The target was phasin from Hyphomicrobiales.

Target sequence: MPQSFDDFGKYGREFTDTGLKSFASLSTGAQTIAVEAGEYMKKSLEAGAVVVEKLLSAQSFENALDIQADYARQSYQGFVAEATKLGELYAELASDIYKPFESTVAKAS

Starting minibinder sequence: SEERREAAERLLEIAGEIGEIAEEVFGKAFEEIDEMEENADDDDDEELVEFIREVVRIAAAIAQFNENYLIGLANIILNN

Computed backbone of the complex, before any changes:
């Protein structure tokens, strides 16, 4: 099969189309990640509101420090869970980017 | 696209909810903290009140930053 201008133009169009699909997939995945992060921000605020109510009832500085220590532990657990969820979404985004280029690379081989 | 608009709208909705929760919760908390300060009997009570005030002040600042961040992100999504 000859490598003519028509073949080169076909690969150029396919590469451009693959790039557009990858960008659209990245944009969709990026939007999902953004919304998930926003949801976590709201959930964190709600948890912080509960801690504030507990602090307002604190009877001593030691009691307030205990409330903050418990909050810090719960926040860490929540952050790890969120980081895991975001990591999964990022891996899915990276996979979606790779799949369109996989077809282009295979044809070039 | 419809997906862009939906994502941006959700982010703006979340930002609005953050603003409402922060205003209600932290506004009431600051009023109660002021009352606690007025009723503080000694240096330990005053130190406790100031600790609580600083925690709430930081939480309120974070909430406002998050609200503004989500609004900015929604605008970027709508414009790109």

All structures and outcomes here were computed, with model predictions rather than experiments deciding how each mutant fared.

The first mutant changed the binder's L to I at position 11, E to A at position 17 and E to V at position 32, and predicted affinity was lower than for the starting design. I11 still met target A34 and V35, and V32 still met target L56. A17 stayed against target K42 but could not form the glutamate's salt bridge, a plausible cause of the decline.

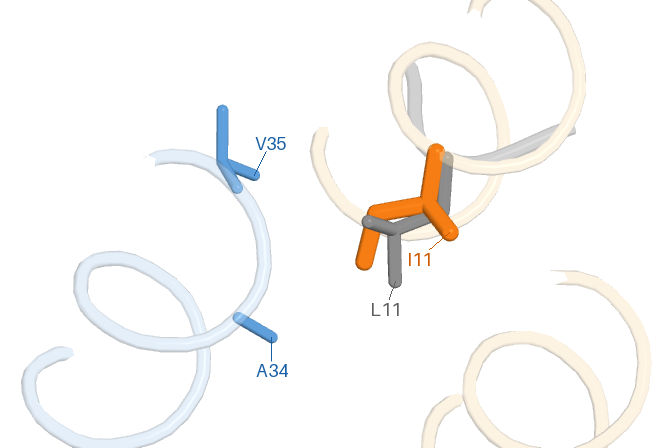
L to I at binder position 11 beside target A34 and V35, with the old side chain gray, the new one orange and target residues blue. Here and below, any dashes link polar atoms that lie close in one sampled model; the text follows the consensus of the predictions, so the two can differ.

Changing L to Y at position 11 and L to F at position 73 was computed to be strongly unfavorable. Both leucines had rested on target A34, with L11 also reaching target V35. The mutant could not be placed reliably, so crowding by the aromatic rings was only an inference.

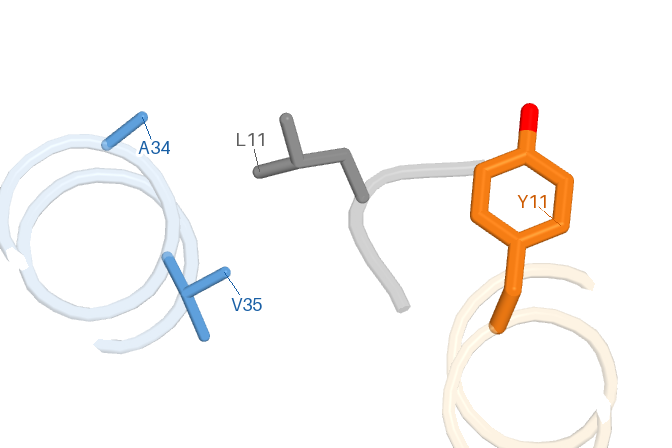
L to Y at position 11 near target A34 and V35, with the mutant overlaid on the earlier pose.

With F to I at position 26 and V to M at position 56, predicted affinity was much lower. The F26 ring had covered target L45 and V52, whereas the shorter isoleucine made no lasting contact. M56 still touched target V52, but binder I33 and I52 lost target L56 and L55, respectively, suggesting a disturbed hydrophobic patch.

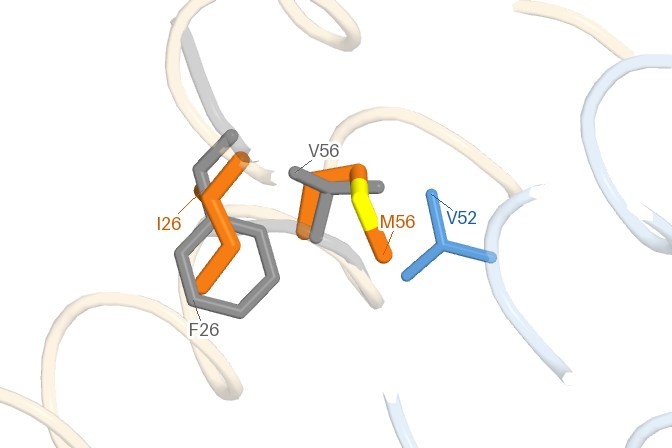
V to M at position 56 and F to I at position 26 near target V52, with the old binder overlaid on the new pose.

The next mutant, A to L at position 7 with V to R at position 56, was computed to be unfavorable. L7 reached beyond target Q31 to F23, T32 and V35, and binder R4 gained hydrogen bonds. However, the pose shifted, binder L11 left target A34 and V35, and the charged R56 lost the nonpolar target V52. The new contacts apparently did not offset these losses.

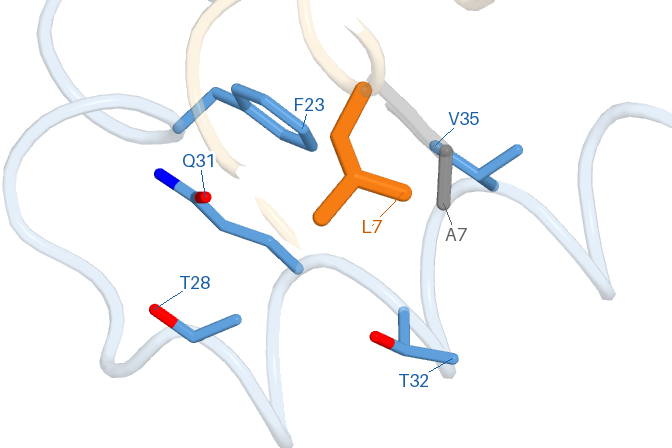
A to L at position 7 among target F23, T28, Q31, T32 and V35, with the old binder overlaid on the new pose.

Predicted affinity was higher after changing E to R at position 47 and I to P at position 58. Neither original residue, both in the binder's second helix, had a steady target contact. R47 now lay against target F61, whose ring could suit arginine's long chain and positive charge. P58 made no lasting contact, and its contribution was unresolved. This mutant became the running best, and both changes were carried forward.

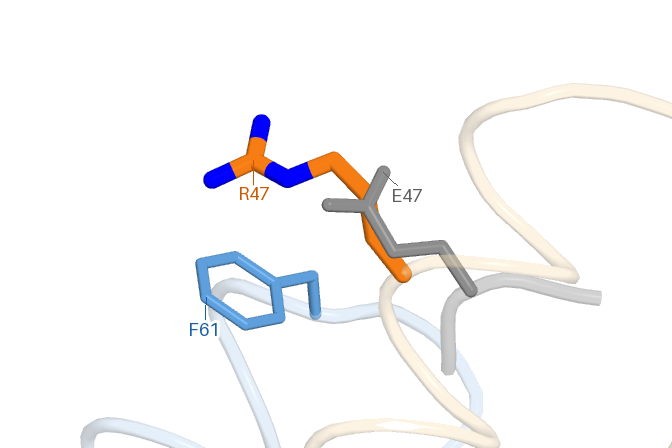
E to R at position 47 beside target F61.

Combining F to P at position 26, L to P at position 48 and Y to K at position 69 gave much lower predicted affinity than the running best. Position 26 lost target L45, position 48 kept target S60 but lost A58, and position 69 lost target M41. Besides removing hydrophobic surface, the changes placed prolines in both helices, where they may have disrupted backbone hydrogen bonding.

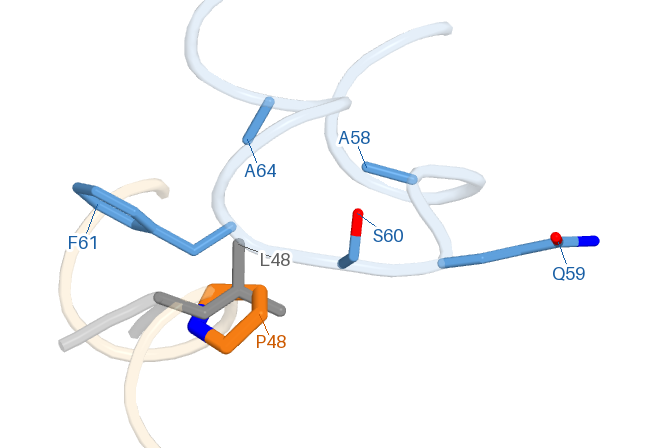
L to P at position 48 near target A58, Q59, S60, F61 and A64.

A mutant with A to Y at position 22, E to I at position 32 and L to V at position 48 was computed to be highly unfavorable. A22 had grazed target L45, but the bulky tyrosine found no steady partner. I32 kept target L56, while V48 traded target A58 for F61. Binder I18 also lost target M41 and K42, suggesting a poorer fit along the first helix.

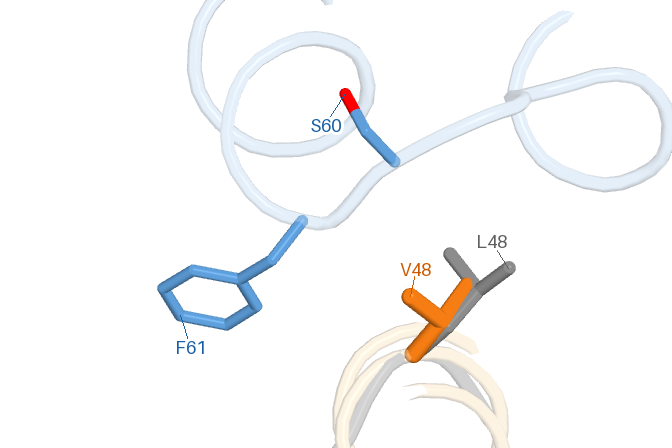
L to V at position 48 beside target S60 and F61, with the old binder overlaid on the new pose.

Predicted affinity was also far lower with A to F at position 7, L to F at position 48 and N to H at position 80. F7 added target T28 and V35, F48 added target F61, and the terminal residue remained marginal. The pose shifted, and binder R47 lost target F61, possibly displaced by the neighboring ring.

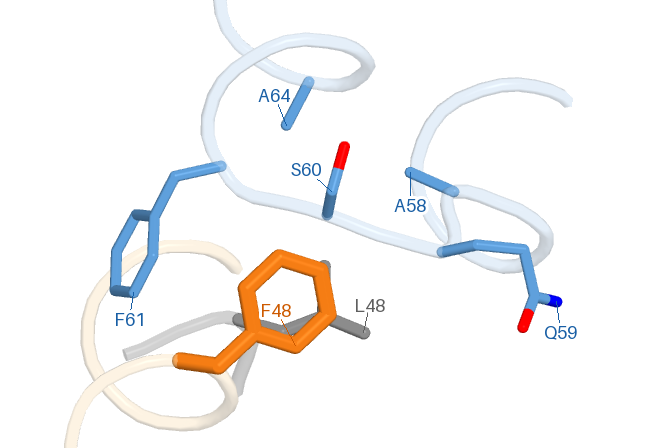
L to F at position 48 near target A58, Q59, S60, F61 and A64, with the old binder overlaid on the new pose.

Changing L to F at position 11, A to V at position 22 and F to M at position 51 was computed to be strongly unfavorable. No dependable pose emerged, as with the earlier aromatic residue at position 11. This mutant also removed the F51 ring, which had nestled among target F61, A64, L65 and Q68, so no single change could be blamed.

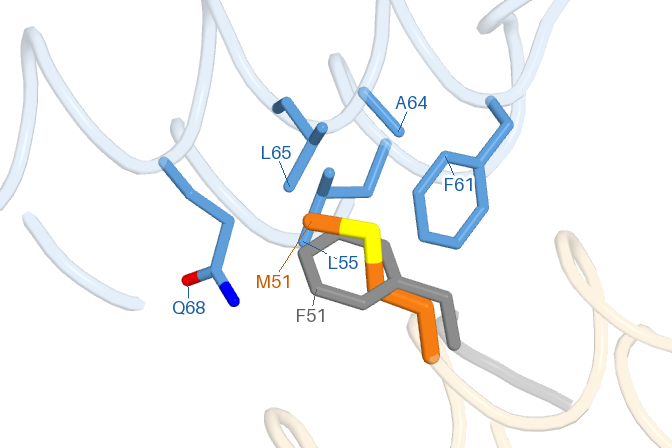
F to M at position 51 among target L55, F61, A64, L65 and Q68.

For L to M at position 11 with I to V at position 21, predicted affinity was lower. M11 kept target A34 but lost V35, and the smaller V21 still touched target L45. Both changes preserved nonpolar character, so a less complete fit was the likely cost.

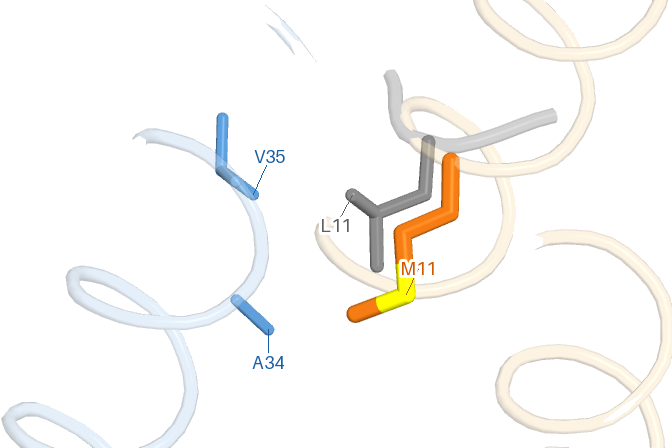
L to M at position 11 beside target A34 and V35.

The combination of I to R at position 21, A to L at position 59 and Y to F at position 69 was computed to be favorable. R21 preserved the contact with target L45 and added a salt bridge to target E46. L59 reached target Y71, which the small alanine had not engaged, and F69 held target M41 without the hydroxyl group. Binder A22 and F26 also settled against target L45 and V52, respectively. The gain could not be apportioned, and all three changes entered the new running best.

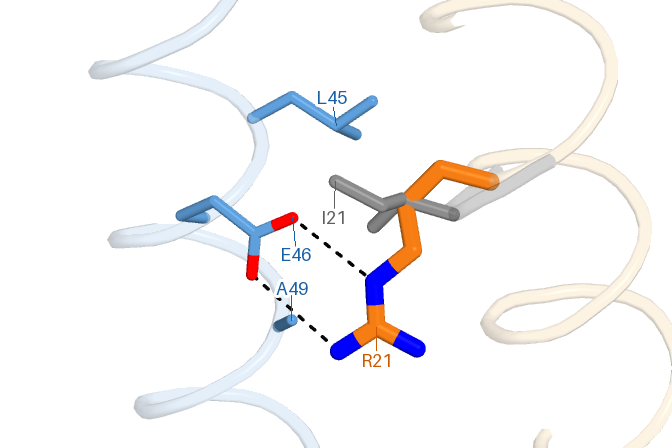
I to R at position 21 near target L45, E46 and A49.

Predicted affinity was about the same with E to D at position 17, G to T at position 27 and E to K at position 32. The shorter D17 retained the salt bridge to target K42, and position 27 stayed clear of the target. K32 still touched target L56, suggesting that this contact depended little on charge. The running best was retained.

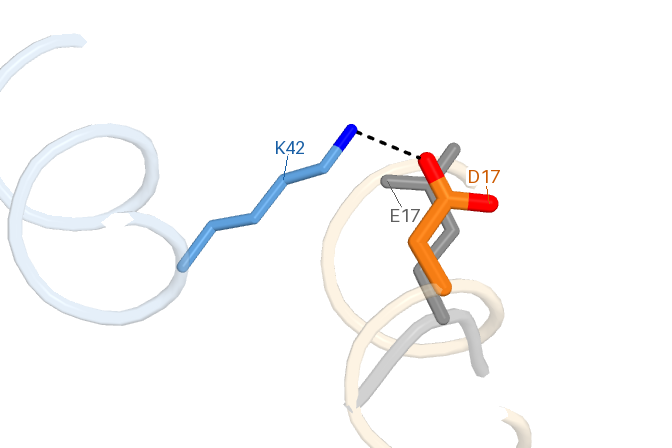
E to D at position 17 beside target K42.

Pairing E to D at position 17 with N to Q at position 80 was computed to be neutral and was not adopted. The salt bridge to target K42 again survived, and neither amide at the binder's terminus held the target.

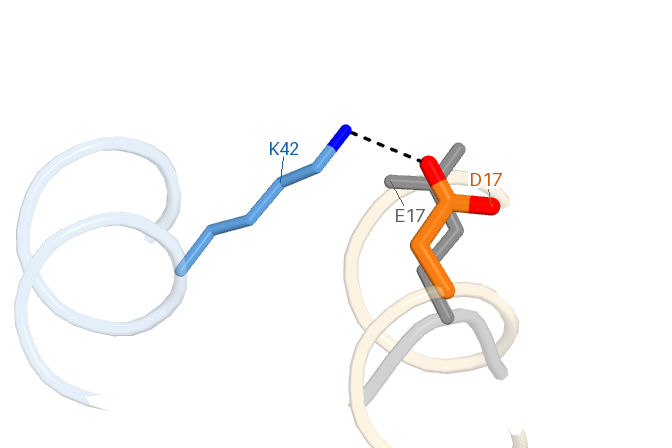
E to D at position 17, shown with target K42.

With E to K at position 32 and N to Q at position 80, predicted affinity was essentially unchanged. K32 remained against target L56, Q80 merely brushed target S27, and binder I14 lost target K42 without evident cost. Neither change was kept.

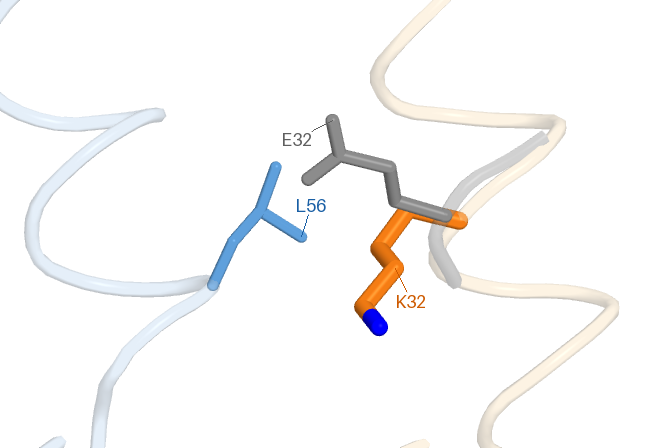
E to K at position 32 beside target L56.

Changing I to L at position 14 and V to S at position 25 was computed to be roughly neutral, leaving the running best in place. L14 covered target G38, E39 and K42 as its isomer had, and the small, polar S25 still met target A49.

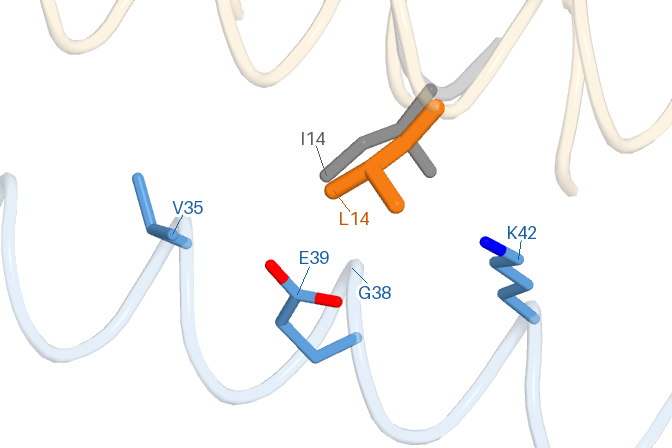
I to L at position 14 near target V35, G38, E39 and K42.

A mutant with E to D at position 17, N to E at position 39 and N to Q at position 80 left predicted affinity about level and was not carried forward. D17 maintained the salt bridge to target K42, position 39 stayed off the interface, and Q80 only skimmed target S25.

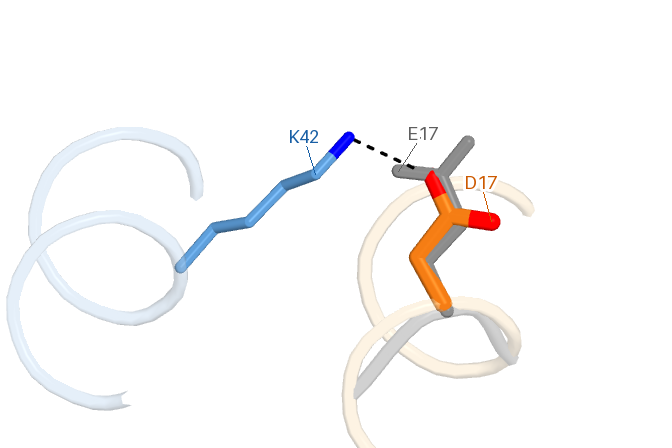
E to D at position 17 near target K42, with the old binder overlaid on the new pose.

The best design overall carried R21, R47, P58, L59 and F69. It had a confidently modelled interface and higher predicted affinity than the start.

Final sequence: SEERREAAERLLEIAGEIGERAEEVFGKAFEEIDEMEENADDDDDERLVEFIREVVRPLAAIAQFNENFLIGLANIILNN

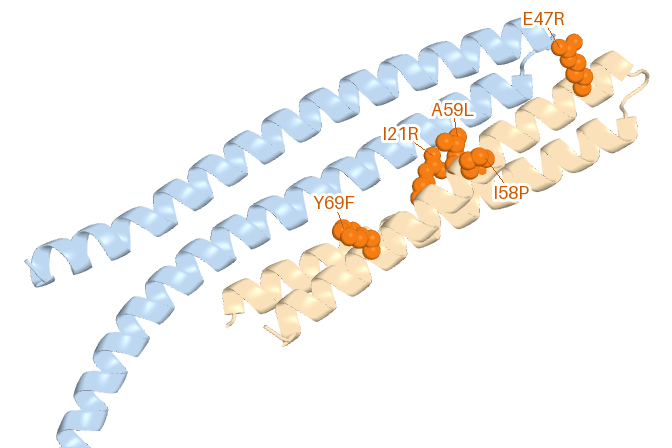
The final complex, with the target pale blue, the binder pale orange and side chains differing from the start as orange spheres.

Overall, the predictions favored closely fitted nonpolar side chains along the target's helices: binder L11 and L73 at target A34, I18 and F69 at target M41, F26 at target L45 and V52, V56 at target V52, L48 at the target loop around A58, F51 at target F61 and its neighbors, and L59 at target Y71. They also favored an acid at position 17 facing target K42, and arginines at positions 21 and 47 facing target E46 and F61. Position 14 accepted leucine, position 25 serine and position 32 either charge. Because changes were always combined, these preferences remained inferences. The predictions argued against enlarging A7 or A22, replacing L11, F26, L48, F51 or V56, and putting proline or positive charge into the hydrophobic contacts at positions 26, 48, 56 and 69.